Redesigning a minibinder against a YitT family protein

The target is a YitT family protein from Bacillaceae.

Target sequence: MIAGLDESKSVTIISDQPDLIAEKIIARLGRGVTHIYGKGGYTKEDKELLYVIVTRLEVAKLKSIIEEIDPNAFVAIEHVNDVMGGRFQKKSIH

Starting binder sequence: PPEYDEGNPKQLMVEAKDSSDDPLFKRFTRKIGQKILDLMKKEAGPSSTISQKVKREGDTLTITNIFSDPNASPERIDEIKNKILDALASGQ

Predicted structure:
């Protein structure tokens, strides 16, 4: 049983420079980025959330990208369980 | 389907958008869109209206959720917006 080697991490990013961060994530990690916007009430425009899924091994590079662009960004990282359940065996990856 | 009216402080719009060509991210973006819808339903009262528009243009998937309540104060709308964004930021 090889737990944790192919764990995915969900990462939520709030920054004043979301478009540049998303651009660099796509360019340097090759990961898609979901943009989330909220509007309403007294605030006509609100902060944009970026949401990305990376592997555990990519987290350090992702943090470096974000810190280089916006060291004040809010970053939240959570485990995403493997689709095969709570205990996992890594499949061959090429 | 109802459209978001920027001049109406009794409306809330939360939108998820993905322009990647990755089918995994399309499924993920749809899950985020559904989570937003579920969060809005938790806040709904008897006069609330919730709608969702799903739009696919090429590689861009946009999911727009709109909550309206003529009996809600703008402060309540702000509260709901912040609850939804906070829940998304915490991974809930």
């Amino acid at each position: 049983m090889i737990a944790g080697l192919d764990e995915s991490k969900s990462v939520t990013i709030i920054s004043d420079q979301p478009d540049l961060i998303a651009e660099k994530i796509i360019a340097r990690l090759g990961r898609g980025v979901t943009h989330i916007y909220g509007k309403g009430g007294y605030t006509k425009e609100d902060k944009e959330l970026l949401y990305v899924i990376v592997t555990r091994l990519e987290v350090a590079k992702l943090k470096s990208i974000i810190e280089e662009i916006d060291p004040n960004a809010f970053v939240a990282i959570e485990h995403v369980n493997d689709v095969m359940g709570g205990r996992f065996q890594k499949k061959s990856i090429h | 389907p109802p459209e978001y009216d920027e001049g109406n402080p009794k409306q809330l719009m939360v939108e998820a958008k993905d322009s990647s060509d990755d089918p995994l991210f399309k499924r993920f973006t749809r899950k985020i869109g559904q989570k937003i819808l579920d969060l809005m339903k938790k806040e709904a009262g008897p006069s609330s209206t919730i709608s969702q528009k799903v739009k696919r243009e090429g590689d861009t998937l946009t999911i727009t959720n709109i909550f309206s309540d003529p009996n809600a104060s703008p402060e309540r709308i702000d509260e709901i917006k912040n609850k939804i964004l906070d829940a998304l930021a915490s991974g809930q």

All structures here are computed, and every change in binding is a prediction rather than a measurement.

The first mutant combines E6D, K17R and F28M. The binder's loop residue E6 forms a salt bridge with target K39, K17 in its first strand pairs backbone to backbone with target H35, and F28 in its first helix rests on target Y51 and I53. The mutant ranks higher and becomes the working design. The shorter D6 only grazes K39, R17 keeps the pairing and also lies against H35, and M28 covers the same residues as the phenylalanine. Extra packing on H35 or the flexibility of methionine may help, but the edits cannot be credited separately.

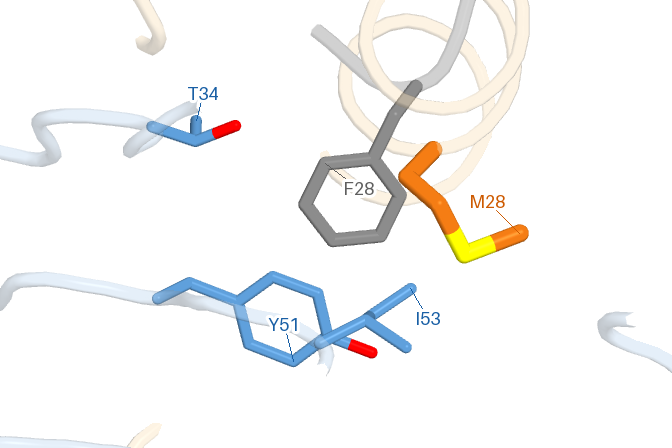
F28M beside target T34, Y51 and I53, with the old side chain in gray, the new one in orange and target residues in blue. These views use one predicted model apiece and draw its polar contacts as dashes; the text counts only contacts that most of the models share.

Next come E15F and I77N. E15, in the binder's first strand, pairs with the backbone of target Y37 and also packs and hydrogen bonds against that residue; I77, in the second helix, sits on the target's G40 and G41. The ranking hardly moves, and neither edit is kept. F15 retains the backbone pairing and reaches K39, while binder M13 loses its packing on Y37 and K39, and N77 scarcely meets G41. Gains and losses may simply cancel.

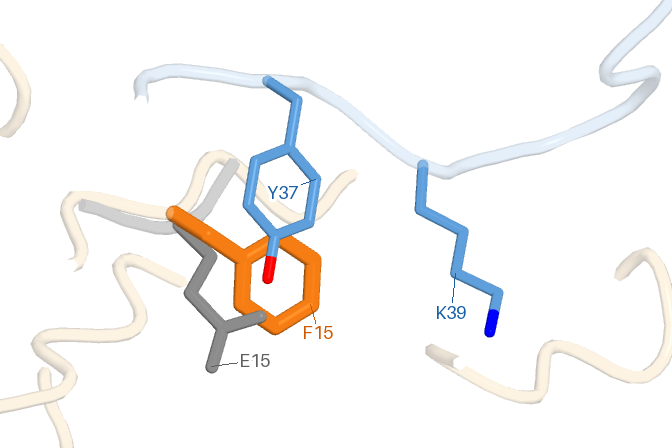
E15F with target Y37 and K39.

G7N changes a binder loop residue with no steady target contact, and F25Q replaces a first-helix ring lying on target G32, V52 and I53. This pair comes out ahead in the prediction and joins the working design. N7 only brushes target K44. Q25 stays against G32 and hydrogen bonds to T34 and the backbone of Y51. An amide can both donate and accept hydrogen bonds, so it plausibly satisfies polar groups that the ring merely covered, although N7 may also contribute.

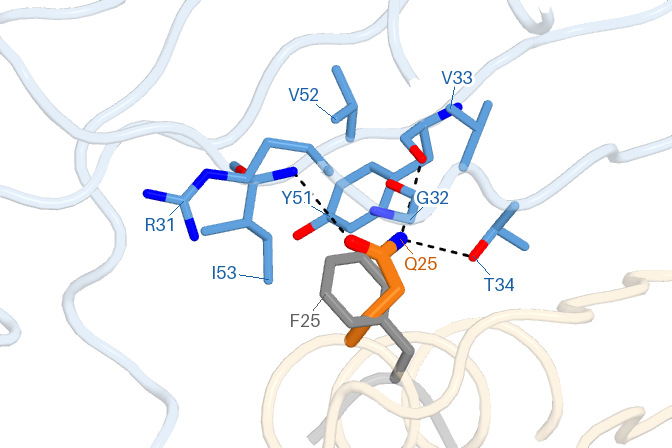
F25Q among target residues R31 to T34 and Y51 to I53.

The following mutant carries K31I and P74W. In the binder's first helix K31 touches target D82, and in its second P74 lies on target Y42. It ranks about level with the working design, which stays as it is. I31 makes only glancing contact with target M84, W74 still packs on Y42, and binder E75 loses its hydrogen bond to that tyrosine. The large ring finds no new partner, which may be why it brings no evident benefit.

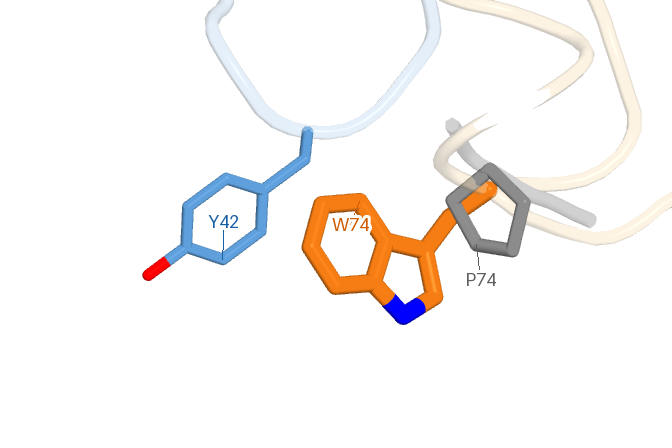
P74W next to target Y42.

L85Y and L88F both alter the binder's second helix, where L85 packs on target K47 and L49, and L88 lightly touches target T12, I36 and L49. By the model, binding is about as likely as before, so the leucines remain. Y85 hydrogen bonds to the backbone of G38 and K47, while F88 packs on I36 and bonds to T12 through its own backbone. There seems to be room for aromatics, but the contacts do not explain why these additions gain nothing.

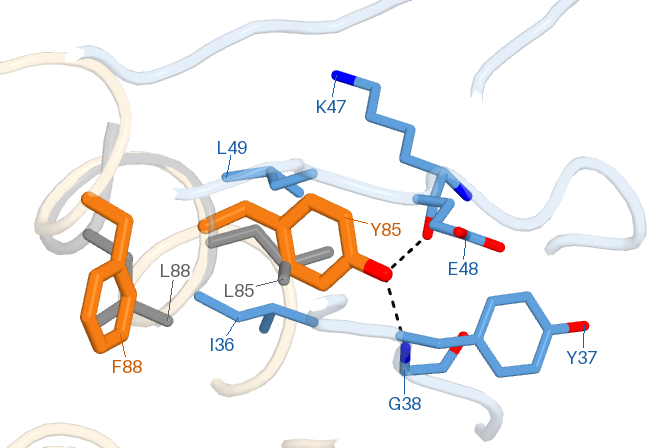
L85Y and L88F near target I36 to G38 and K47 to L49.

In the binder's first strand, M13V replaces a residue that pairs with the backbone of target K39 and packs against it, and D18L replaces one that touches target T34. The prediction is essentially unchanged and both are dropped. V13 keeps the pairing without the packing, L18 settles on target G32 and V33, and binder Y4 loses its hold on target K39 and G40 while P9 gains one on G41. Strand pairing uses main-chain atoms, which probably explains the tolerance for valine.

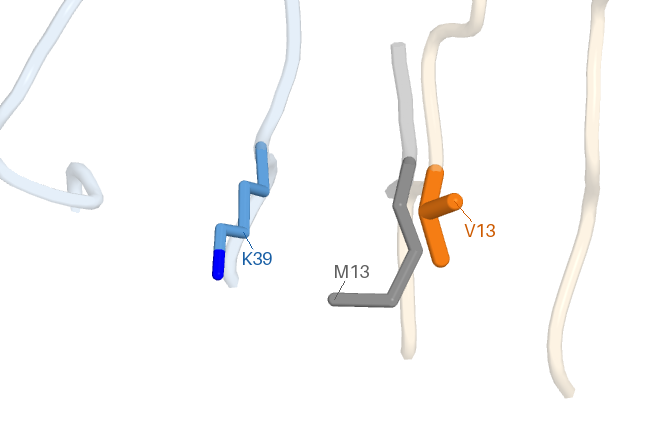
M13V alongside target K39.

R27E, T29L and K81R arrive together. In the binder's first helix, R27 has no steady partner and T29 packs on and hydrogen bonds to target T34. K81, in the second helix, lies along target G38 and K39, bonds to T43 and the backbone of G40, and forms a salt bridge with D46. The mutant ranks lower and is discarded. E27 barely reaches target R87, L29 nearly loses T34, and R81 preserves the lysine's polar contacts. Losing the threonine hydroxyl is a reasonable suspect, though the charge reversal or the bulkier arginine could matter too.

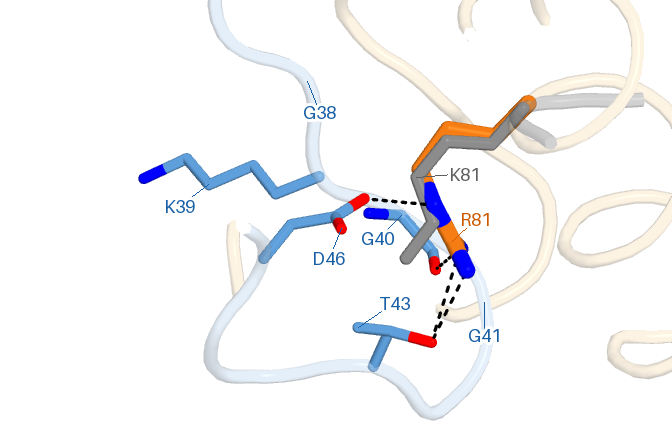
K81R with target G38 to G41, T43 and D46.

E15L and P74V revisit the binder's strand residue paired with target Y37 and its helical proline on target Y42. The result is neither ahead nor behind, and the working design stands. L15 maintains both pairing and packing, and V74 touches target G41 as well as Y42, but binder Y4 and E75 lose their hydrogen bonds to G40 and Y42. Position 15 apparently does not require a negative charge.

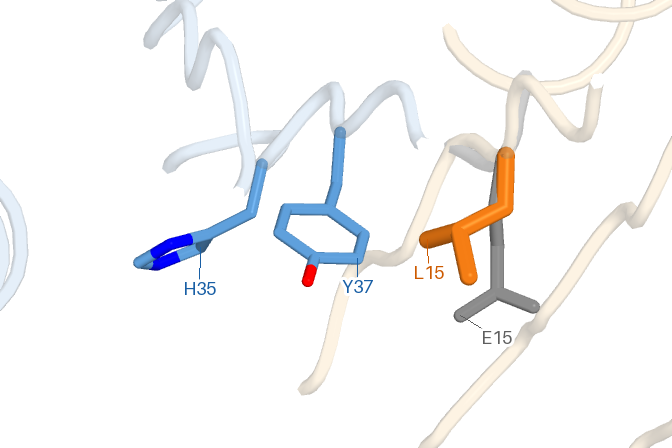
E15L with target H35 and Y37.

L85P and L88K change the second-helix leucines, the former on target K47 and L49, the latter loosely against target T12, I36 and L49. This mutant is less likely to bind, by the model, and is set aside. P85 retains only L49, and K88 packs on T12. Proline lacks the backbone NH needed within a helix, and lysine brings charge to a largely nonpolar patch. Either could explain why this pair suffers where the aromatic pair did not.

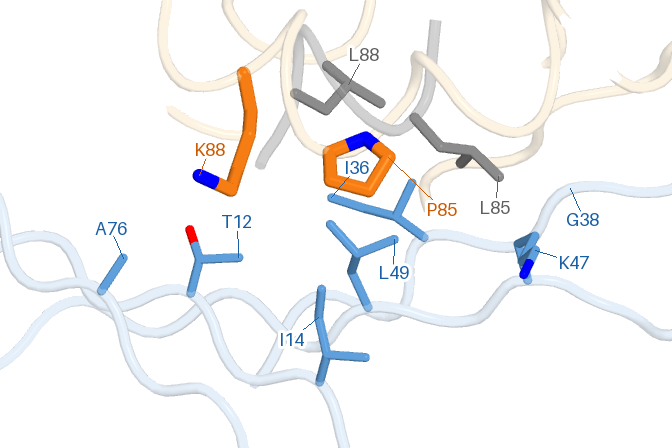
L85P and L88K facing target T12, I14, I36, G38, K47, L49 and A76.

The next edits are P9S, at a binder loop residue that just grazes target G41, and E15R, at the strand position paired with target Y37. The ranking holds steady, and neither is adopted. S9 packs on G41, and R15 keeps the pairing and packing while adding a hydrogen bond to Y37. That even a charge reversal passes suggests the backbone does most of the work at position 15.

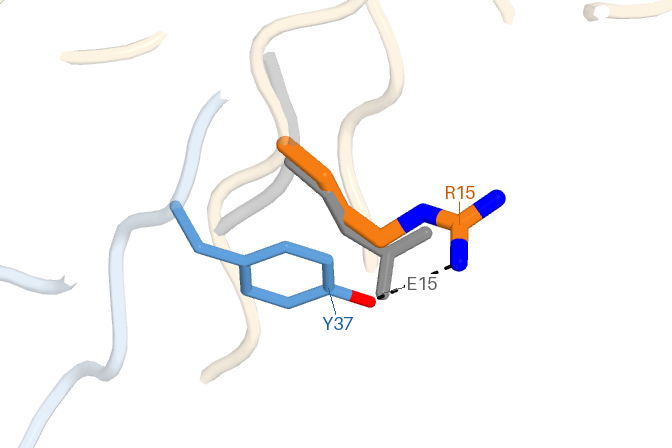
E15R against target Y37.

S20A alters a binder loop residue at the fringe of target G32, while Q25E alters the glutamine bonded to target T34 and the backbone of Y51. The pair comes out behind in the prediction and is not kept. A20 remains peripheral. E25 bonds to T34, including its backbone, and packs on G32 and V33, but the bond to Y51 is gone. Glutamate is close to glutamine in shape, yet it cannot ordinarily donate a hydrogen bond and is costly to shield from water, making it the likelier cause.

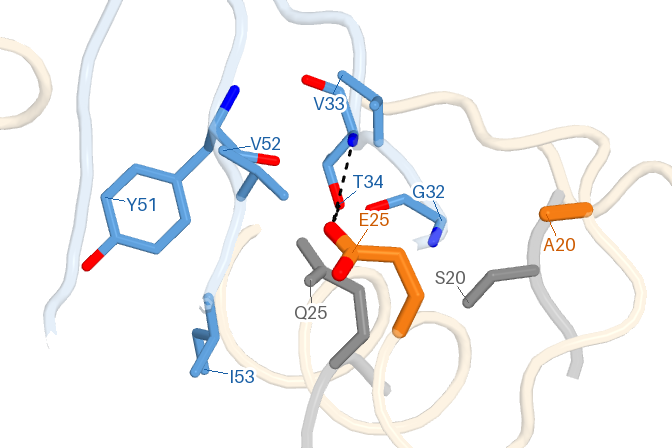
Q25E and S20A near target G32 to T34 and Y51 to I53.

P74L and D78E sit a turn apart in the binder's second helix. P74 rests on target Y42, and D78 packs on target G41 and Y42 and bonds to the backbone of Y42. The mutant ranks better, and both edits enter the working design. L74 covers G41 and Y42, while E78 packs on Y42 and T43, bonds to the backbone of both and makes a further bond to T43. Binder E75 lets go of Y42. The longer glutamate probably reaches this target loop more fully, and since valine at 74 touched the same residues without a gain, leucine's contacts alone are an unlikely explanation.

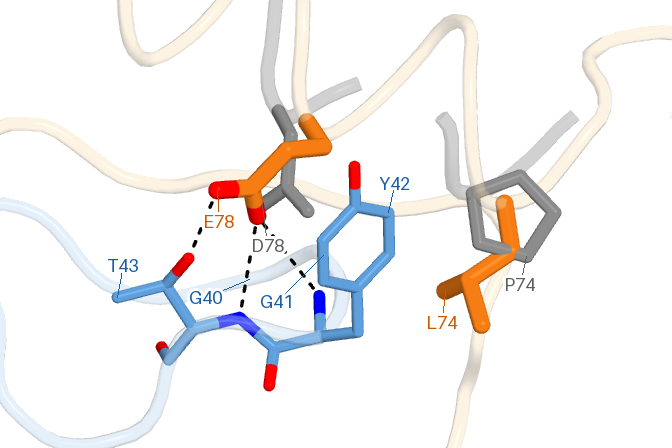
D78E and P74L against the target loop from G40 to T43.

E15R is now paired with L74P, changing the binder's strand partner of target Y37 and the helical leucine on target G41 and Y42. This ranks worse, so E15 and L74 stay. R15 reproduces the glutamate's contacts, whereas P74 touches only Y42, and binder R17 loses its packing on target H35. Because arginine at 15 was tolerated earlier, the result suggests that leucine does contribute, at least alongside E78.

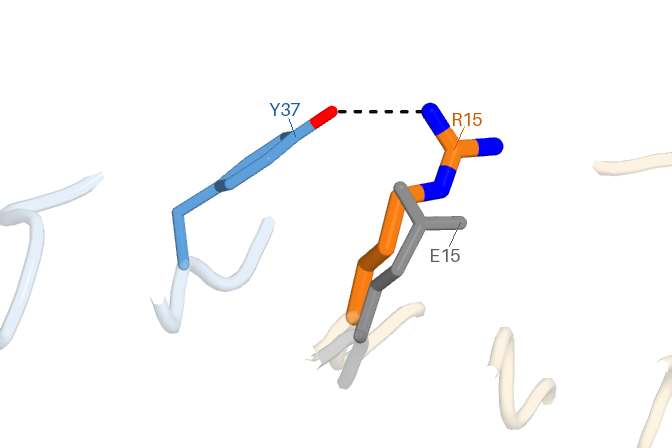
E15R beside target Y37.

Another mutant joins Q25E with A89R. Binder Q25 bonds to target T34 and the Y51 backbone, and A89, late in the second helix, sits loosely by target T12, I14, L49, F74 and A76. It falls behind in the prediction and is dropped. E25 bonds to T34 and the I53 backbone but again lacks the bond to Y51, and R89 packs on I14 and L49. The repeat strengthens the case against glutamate at 25, though a charged arginine on hydrophobic residues may share the blame.

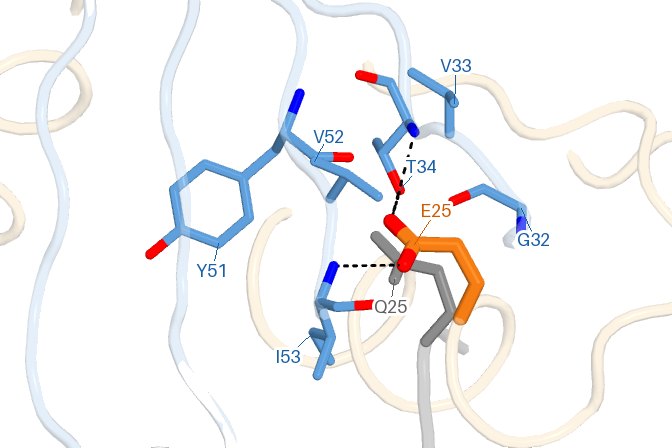
Q25E among target G32 to T34 and Y51 to I53.

E15F returns with L24K, replacing the binder's strand residue on target Y37 and a first-helix leucine packed on target I53. The model makes this mutant less likely to bind, and the working design is unchanged. F15 keeps the pairing and packing but not the extra hydrogen bond, while K24 still touches I53 and bonds to target S8. Phenylalanine at 15 was tolerated before, so the likelier cost is a charge beside the nonpolar I53.

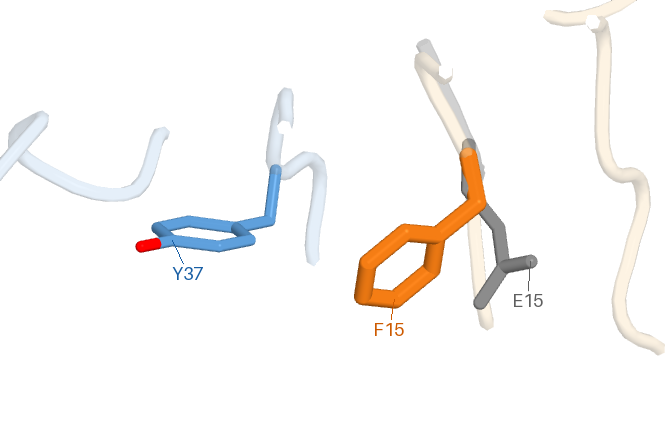
E15F next to target Y37.

R17L and L24E replace the binder's strand arginine, which pairs with and packs on target H35, and the helical leucine on target I53. The mutant ranks lower, and both original residues are retained. L17 keeps only the backbone pairing, and E24 barely meets I53 or target D82. With either charge at 24 now appearing in a poorer design, a hydrophobic side chain seems preferred there, although the lost H35 packing may also count.

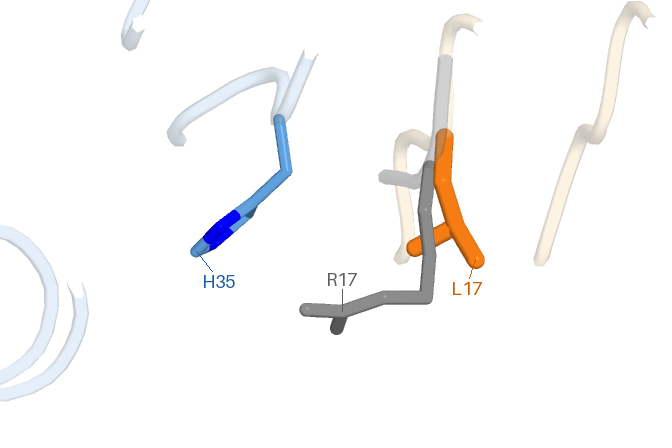
R17L with target H35.

Y4I and K81R change residues that both grip the same target loop. Binder Y4, itself in a loop, packs on K39 and bonds to the G40 backbone; the helical K81 bonds to the backbone of G40 and T43 and forms a salt bridge with D46. The pair ranks worse and is left out. I4 has no steady contact, R81 keeps the salt bridge but loses the backbone bonds, and binder E78 loses its bond to the Y42 backbone. Lysine's compact tip may fit better, though losing the tyrosine confounds the comparison.

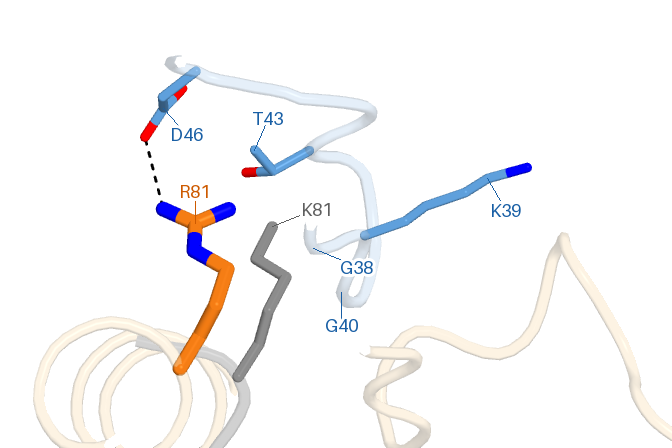
K81R with target G38 to G40, T43 and D46.

The best design overall carries E6D, G7N, K17R, F25Q, F28M, P74L and D78E. It ranks far higher than the start, and its interface is predicted with confidence.

Final binder sequence: PPEYDDNNPKQLMVEARDSSDDPLQKRMTRKIGQKILDLMKKEAGPSSTISQKVKREGDTLTITNIFSDPNASLERIEEIKNKILDALASGQ

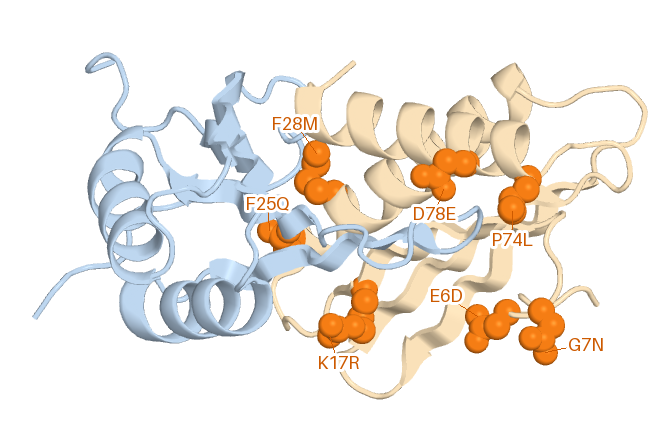
The whole final complex, with the target in pale blue, the binder in pale orange and side chains that differ from the start as orange spheres.

The predictions favor a binder whose strand pairs with target H35, Y37 and K39 through positions 17, 15 and 13. Side chains at 13 and 15 seem fairly free, while arginine at 17 adds packing on H35. In the first helix, they favor hydrophobic residues at 24, 28 and 32 over target I53, Y51 and I36, with neutral hydrogen bonders, Q25 and T29, facing target T34. Around the target stretch from K39 to D46, they favor binder Y4 on K39 and G40, L74 on G41 and Y42, E78 reaching the Y42 and T43 backbone, and K81 meeting D46.

Larger aromatics at binder positions 74, 85 and 88 bring no predicted gain. The changes to avoid, with the caveat that each was tried alongside others, are charge at 24 or 25, lysine at 88 or arginine at 89, proline at 85 or restored at 74, arginine at 81, and loss of the polar contacts made by Y4 and T29.